The target is a DUF4177 domain-containing protein from a Chloroflexota bacterium.

Target sequence: MRWEYRAVPLWPRLGNDADAMNDTGDVTGLLNALGADGWELVAVEWLEEADAPGGRVLTGFMKRPAG

Starting nanobody, numbered sequentially along the chain: QVQLVESGGGLVQAGGSLRLSCAASGRSISEFDPGWFRQAQGKEREFVATIYREGGRTYYTNSVKGRFTISRDDATNTVYLQMNSLKPEDTAIYYCAALSLVLDPETGTFNYNIYWGQGTQVTVSS

A model of the two together, with the target as the first chain:
């Protein structure tokens, strides 16, 4: 089995701010949209990005079967 | 990089409707999360609405839910804000924004950039 991988920014997206880091409702909806396109969540990590609200980007590492 | 130009603002009576347009050029709007912000006189710029690239998911600030609808048309490279049931407190300069959130393959980290339009005035009279 071969896998396709993708790193997807989960938070912050437009309209988010640092005080909203715990708003998992937005993240859950995004993961469900990715799941509808066949993606499975493998891991979640914070990656640093100085220009983002809060200085970091919550990142989902996704996989799905490669065709 | 990407240029954003808003149009469609104007004067409207309370209860009326307006449709704002944001024409993007230089790059496709499909590469971004587009959105709308607004700034009333004497206030900080505030978030209004966004439409995410994934699944077309939309988010709105509470004060406009049910009245405003964001959409996009990739064929014309344009983002819209349909504003219905307008109230005097909706009076503001409305700004189109586009978030670029791109993984840099050399560093393995995201780059976070917001591009802004020049704004269009919306005035709602009582």
């Amino acid at each position: 089995m071969r896998w396709e991988y993708r790193a997807v920014p989960l938070w912050p997206r437009l309209g988010n701010d640092a005080d909203a880091m715990n708003d998992t409702g937005d993240v859950t909806g995004l993961l469900n949209a990715l799941g509808a396109d066949g993606w499975e969540l493998v891991a979640v990590e914070w990656l640093e990005e100085a220009d983002a609200p809060g200085g970091r980007v919550l990142t989902g590492f996704m996989k799905r079967p490669a065709g | 990089q990407v240029q954003l130009v808003e149009s469609g603002g104007g004067l409207v009576q309370a209860g009326g409707s307006l449709r704002l347009s944001c024409a993007a050029s230089g790059r496709s709007i499909s590469e971004f999360d587009p959105g709308w912000f607004r700034q009333a006189q004497g206030k900080e710029r505030e978030f209004v609405a966004t439409i995410y690239r994934e699944g077309g998911r939309t988010y709105y600030t509470n004060s406009v839910k049910g009245r405003f609808t964001i959409s996009r048309d990739d064929a014309t490279n344009t983002v819209y804000l349909q504003m219905n049931s307008l109230k005097p407190e909706d009076t503001a300069i409305y700004y189109c924004a586009a978030l670029s959130l791109v993984l840099d393959p050399e560093t393995g980290t995201f780059n976070y950039n917001i591009y802004w339009g020049q704004g269009t005035q919306v005035t709602v009279s009582s």

All structures and binding changes were computed rather than measured, and reflect how a structure prediction model rated each variant's interface.

## Variant 1: R53P

The replacement R53P altered a CDR2 arginine of the binder that lay close to the target's R13. Predicted affinity was higher, and this variant became the parent sequence. Proline made little contact with R13, but the binder's D33 gained packing against target R13 and L14 and a hydrogen bond to the L14 backbone. Removing the repulsion between two positive charges probably let this region settle closer.

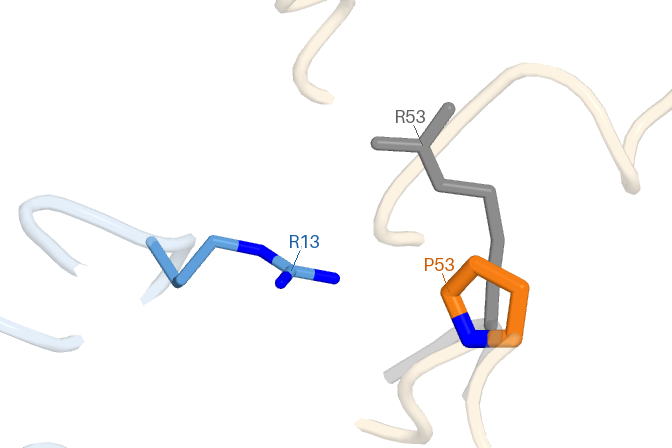
R53P beside target R13, with the old side chain in gray, the new one in orange and target residues in blue. Dashes in these pictures mark polar contacts in a single prediction; the discussion ignores those that don't recur across predictions.

## Variant 2: E54I

E54I replaced a CDR2 glutamate that formed salt bridges with target R6 and R13 and packed against the helical residues L30 and L34. The variant scored far below the parent sequence and was discarded. Isoleucine kept only the L34 contact, and the binder's D33 and Y52 lost their hydrogen bonds to the target's L14 backbone. Despite the nearby leucines, this site seemed to need a negative charge.

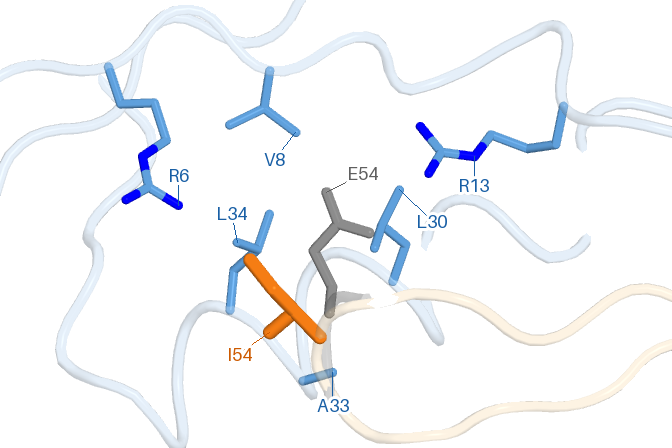
E54I among target R6, R13, L30 and L34.

## Variant 3: T50F

The binder's T50, in CDR2, only grazed target L14. With T50F, predicted affinity was much lower, so threonine stayed. The model could not place the variant reliably, leaving no contacts to interpret. The binder's F37, L99 and other side chains had surrounded L14 from the start, and there may have been no room for another ring.

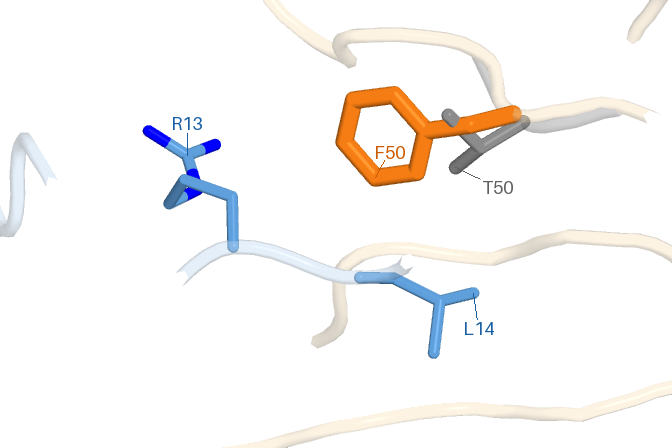
T50F near target R13 and L14, with the variant superimposed on the parent's pose.

## Variant 4: F110W

F110W enlarged a CDR3 aromatic residue that rested on target P9, L47, E49, V57 and T59, a patch formed mostly by strands. It outperformed the parent sequence in silico and was carried forward. Tryptophan kept all those contacts, reached A7 and V8, and hydrogen-bonded to T59. The larger ring probably covered this mainly nonpolar surface more fully, while supplying a hydrogen bond donor that phenylalanine lacks.

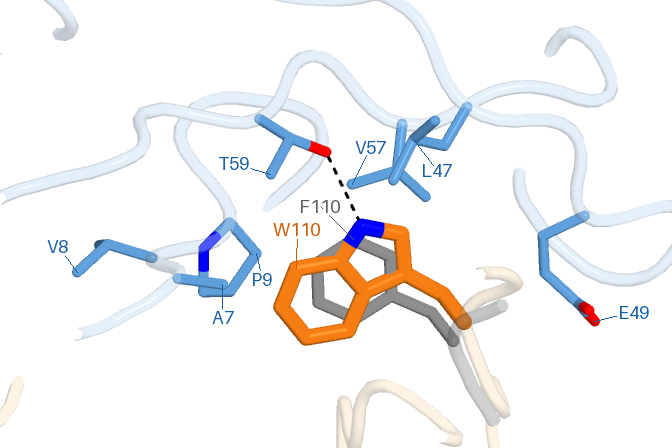
F110W against target A7, V8, P9, L47, V57 and T59.

## Variant 5: W110E

W110E put an acidic side chain in place of the tryptophan that spanned the target's strand patch and bonded to T59. In silico, the variant underperformed by a wide margin, and tryptophan was retained. Glutamate packed only against target L47, and the binder's D33 also lost part of its hold on R13 and L14. A smaller, charged residue was presumably a poor match for a greasy surface bordered by the target's own E49.

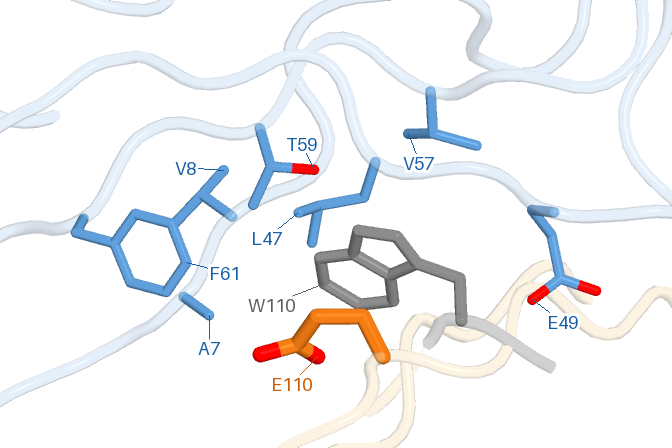
W110E with target L47, E49, V57 and T59.

## Variant 6: T109D

Next door in CDR3, T109D replaced a threonine that brushed target E48. Predicted affinity was essentially unchanged, and the parent sequence stood. Aspartate made no consistent contact with the target, so it probably sat too far out for its charge to matter much.

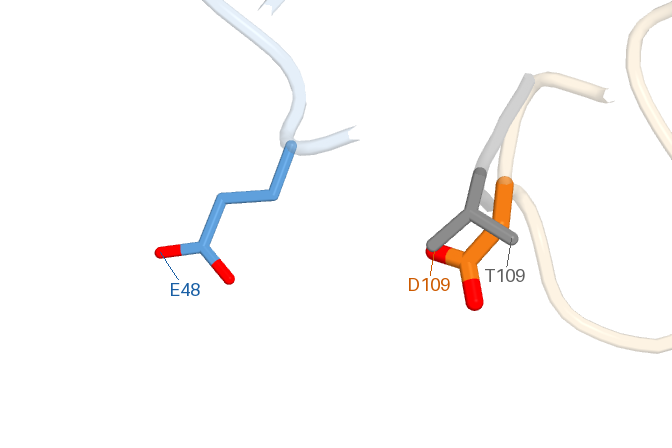
T109D near target E48.

## Variant 7: R57Y

The binder's R57, in CDR2, lay against G29 and A33 on a target helix. R57Y scored well below the parent sequence and was dropped. Tyrosine kept both contacts, added L30 and hydrogen-bonded to the D26 backbone, but the nanobody was modelled in a different pose. The local gains did not explain the outcome; a rigid ring may have fitted the original arrangement less well than flexible arginine.

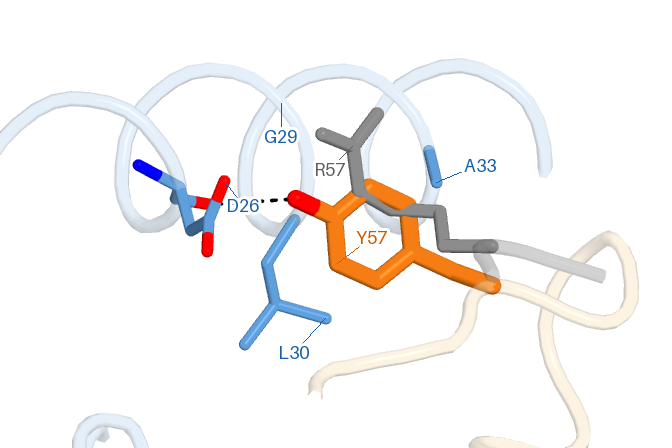
R57Y beside target D26, G29, L30 and A33.

## Variant 8: Y112V

Y112V shortened a CDR3 tyrosine that packed along a target loop at E49, D51, A52 and P53. Predicted affinity was far lower, and the replacement was not kept. No dependable complex emerged. One possibility is that short, branched valine gave up the ring's packing while offering nothing to the loop's acidic residues.

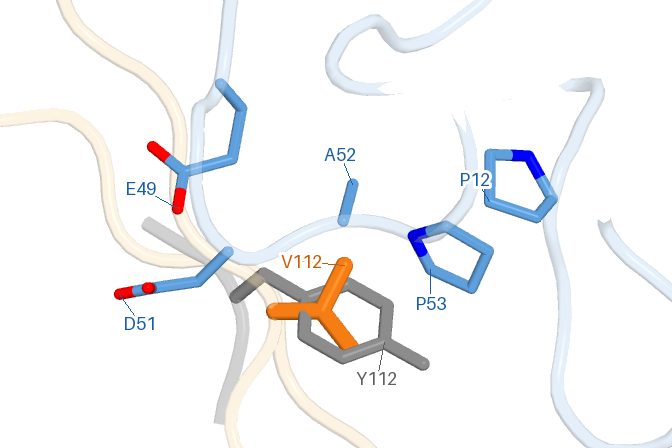
Y112V near target E49, D51, A52 and P53, with the variant overlaid on the parent's pose.

## Variant 9: D33R

D33R reversed the charge of a CDR1 aspartate that formed a salt bridge with target R13, hydrogen-bonded to the L14 backbone and packed against both residues. The variant underperformed badly in silico, so aspartate remained. Its binding mode was left uncertain, but trading an ion pair for a likely repulsion from R13 would account for the drop.

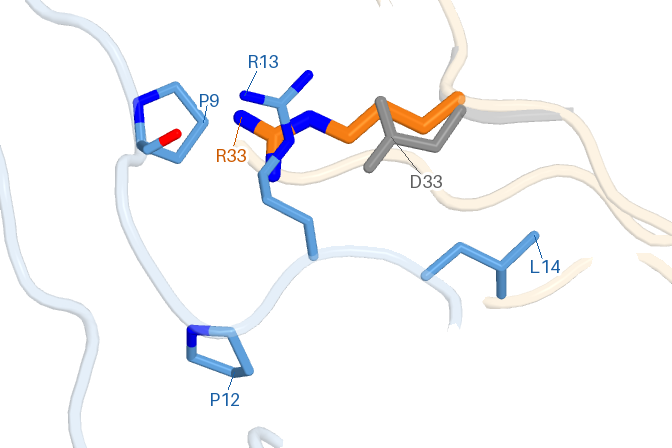
D33R near target R13 and L14, with the variant placed on the parent's pose.

## Variant 10: Y112K

Y112K introduced a lysine where the binder's tyrosine lay along target E49, D51, A52 and P53. This variant scored above the parent sequence and took its place. Lysine made only marginal contact with E49, but the rest of CDR3 adjusted: L103 gained packing on target L47, and T109 on E48 and A50, while W110 lost L47 and E49.

The tyrosine's packing was therefore dispensable, and its loss alone could not explain the valine result. A long, positive side chain may have suited this acidic loop, although no salt bridge appeared and the contacts left the gain only partly explained.

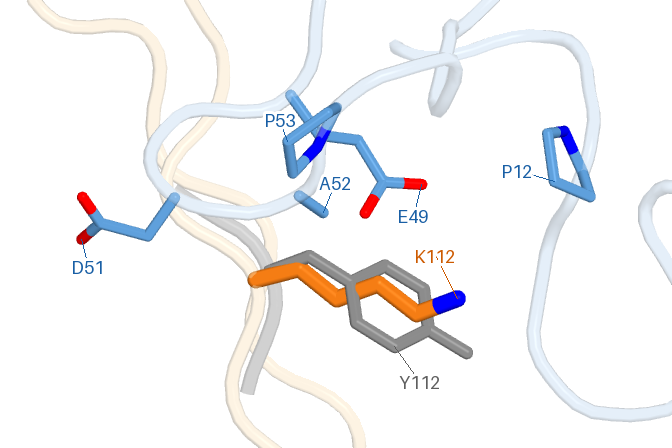
Y112K beside target E49, D51, A52 and P53.

## Variant 11: L99I

The binder's L99, in CDR3, packed against target R13 and L14. With its isomer in that position, L99I, predicted affinity was lower, and leucine was kept. Isoleucine touched L14 but not R13, and the binder's D33 lost its packing on R13 and its bond to the L14 backbone. A few new contacts elsewhere did not compensate. Branching closer to the backbone probably disturbed a snug fit.

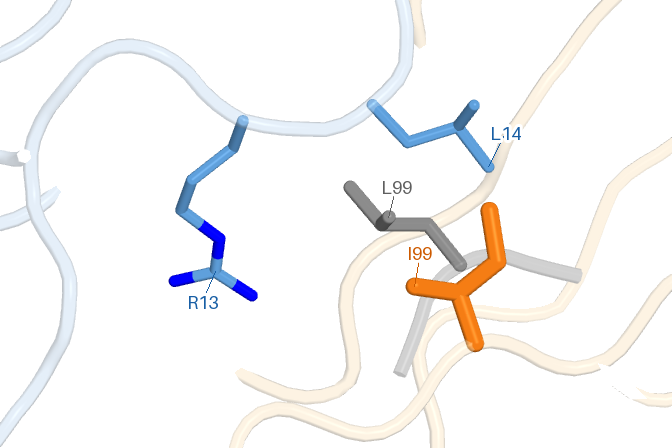
L99I against target R13 and L14.

## Variant 12: Y52P

Y52P replaced a CDR2 tyrosine that packed against target R13 and hydrogen-bonded to the L14 backbone. It scored far below the parent sequence and was set aside. Proline hardly reached R13, and the binder's D33 and R57 also lost packing, although Y59 gained a hydrogen bond to the target's D26 backbone. Proline has neither an aromatic face nor a hydrogen bond donor, and a second proline beside P53 may also have strained CDR2.

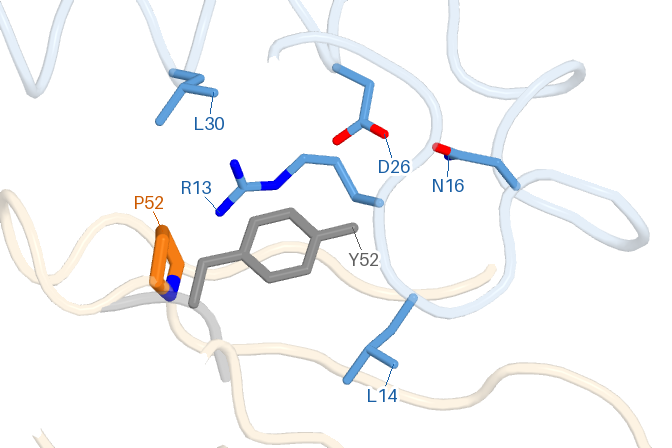
Y52P with target R13, L14 and N16.

## Variant 13: Y59F

Y59F removed the hydroxyl from a CDR2 tyrosine resting on target D26. The variant scored about level with the parent sequence and was not adopted. Phenylalanine kept the packing, suggesting that the hydroxyl contributed little. The binder's R57 gained a salt bridge with D26, but this brought no net predicted benefit.

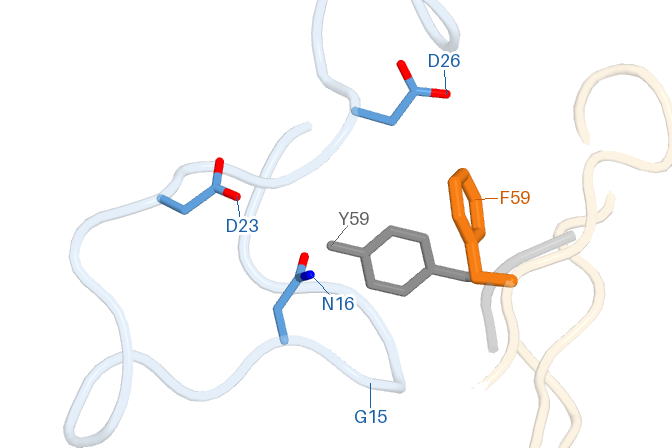
Y59F near target D23 and D26.

## Variant 14: D33K

D33K put lysine in place of the binder aspartate that paired with target R13 and bonded to the L14 backbone. Predicted affinity was much lower, and the parent sequence was retained. As with arginine, the model settled on no trustworthy complex, consistent with a positive charge being unwelcome beside R13.

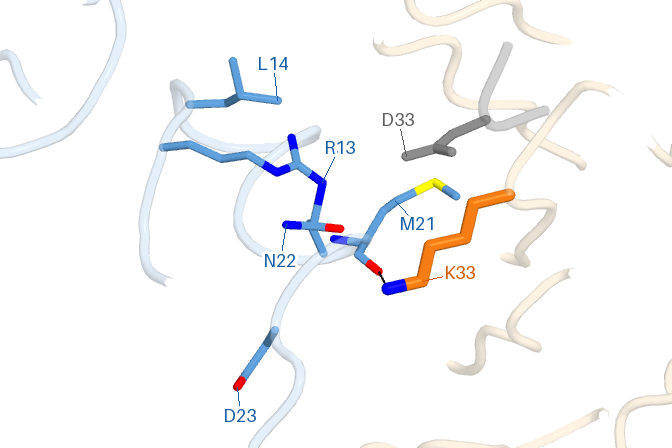
D33K with target R13, L14, M21, N22 and D23.

## Variant 15: N111L

The binder's N111, in CDR3, made only glancing contact with target A50. N111L performed much like the parent sequence in silico and was not carried forward. Leucine's contact with A50 was just as faint, so its hydrophobic surface probably found little to bury.

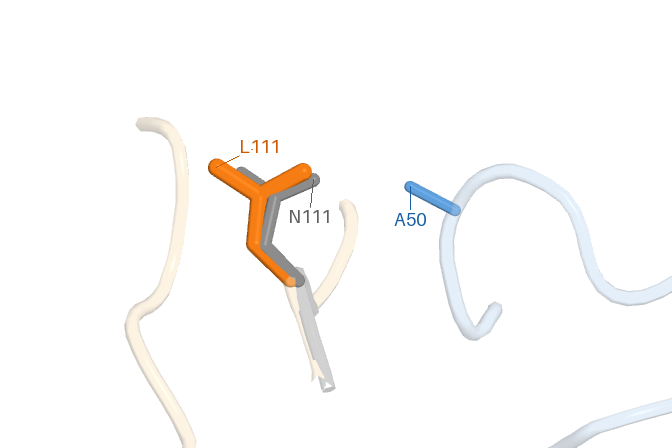
N111L near target A50.

## Variant 16: D33F

D33F exchanged the binder's aspartate, with its salt bridge to target R13 and hydrogen bond to L14, for an uncharged ring. The variant scored far below the parent sequence, and D33 stayed. Again, no reliable pose was found. Since a neutral residue also fared poorly, repulsion was unlikely to be the whole story at this position. All three replacements were larger than aspartate, and none could reproduce its polar interactions.

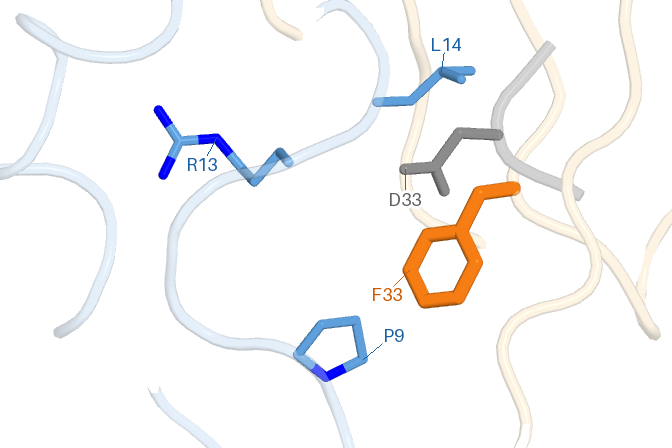
D33F near target P9, R13 and L14, with the variant superimposed on the parent's pose.

## Variant 17: G55L

G55L added a side chain to a CDR2 glycine that scarcely touched target A33. Predicted affinity stayed about the same, and glycine was kept. Leucine did pack against A33, but one small contact at the edge of the interface apparently counted for little.

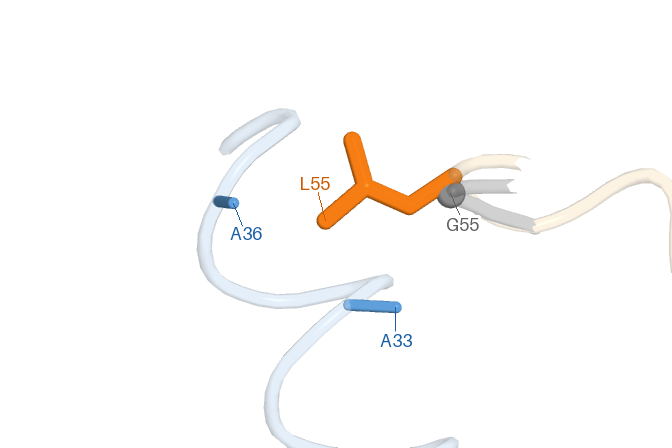
G55L beside target A33 and A36.

## Variant 18: P53R

P53R restored the original arginine in place of the binder's proline, which lightly touched target R13. It underperformed the parent sequence by a large margin in silico, so proline remained. The nanobody adopted a different pose, in which R53 lay near another target arginine, R6. Together with the first variant, this suggested that positive charge here conflicted with the target's basic patch.

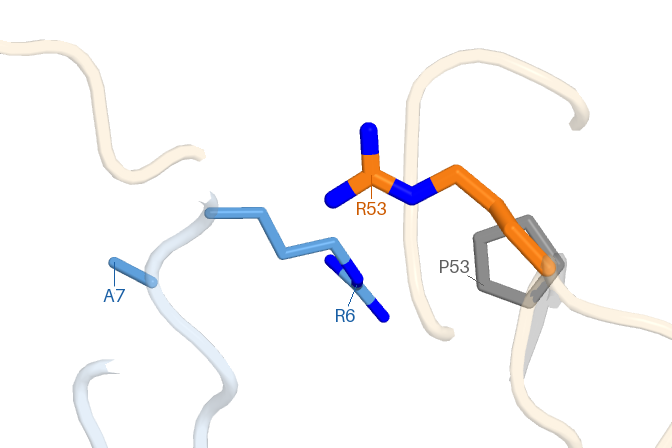
P53R near target R6 and A7, with the parent overlaid on the variant's pose.

## What the predictions favor

The best design carried R53P, F110W and Y112K. It scored far above the starting nanobody, and its interface was predicted with confidence.

Final sequence: QVQLVESGGGLVQAGGSLRLSCAASGRSISEFDPGWFRQAQGKEREFVATIYPEGGRTYYTNSVKGRFTISRDDATNTVYLQMNSLKPEDTAIYYCAALSLVLDPETGTWNKNIYWGQGTQVTVSS

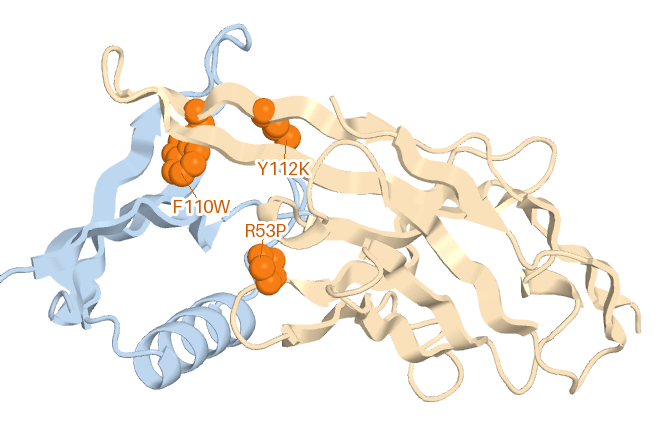
The final complex, with the target in pale blue, the binder in pale orange and the side chains that differ from the start as orange spheres.

The predictions favored a close hold on the target's R13 and L14. This called for acidic binder residues at 33 and 54, with D33 pairing with R13 and E54 with both R6 and R13. Tyrosine at 52 joined D33 in bonding to the L14 backbone, while leucine at 99 and a small residue at 50 completed the packing. Nearby, proline was preferred to arginine at 53, and arginine to tyrosine at 57.

The second anchor was the target's strand patch at V8, P9, V57 and T59, where the predictions favored a large aromatic residue at binder position 110, with tryptophan the best tried. In the final model, W110 hydrogen-bonded to T59 and also made backbone-to-backbone hydrogen bonds with target E48 and A50. Beside the target's acidic loop, lysine was the preferred residue at 112.

The replacements tried at binder positions 55, 59, 109 and 111 made little predicted difference. The things to avoid were positive charge at 33 or 53, loss of either acidic anchor, bulk at 50, proline at 52, isoleucine at 99, an acid at 110 and valine at 112.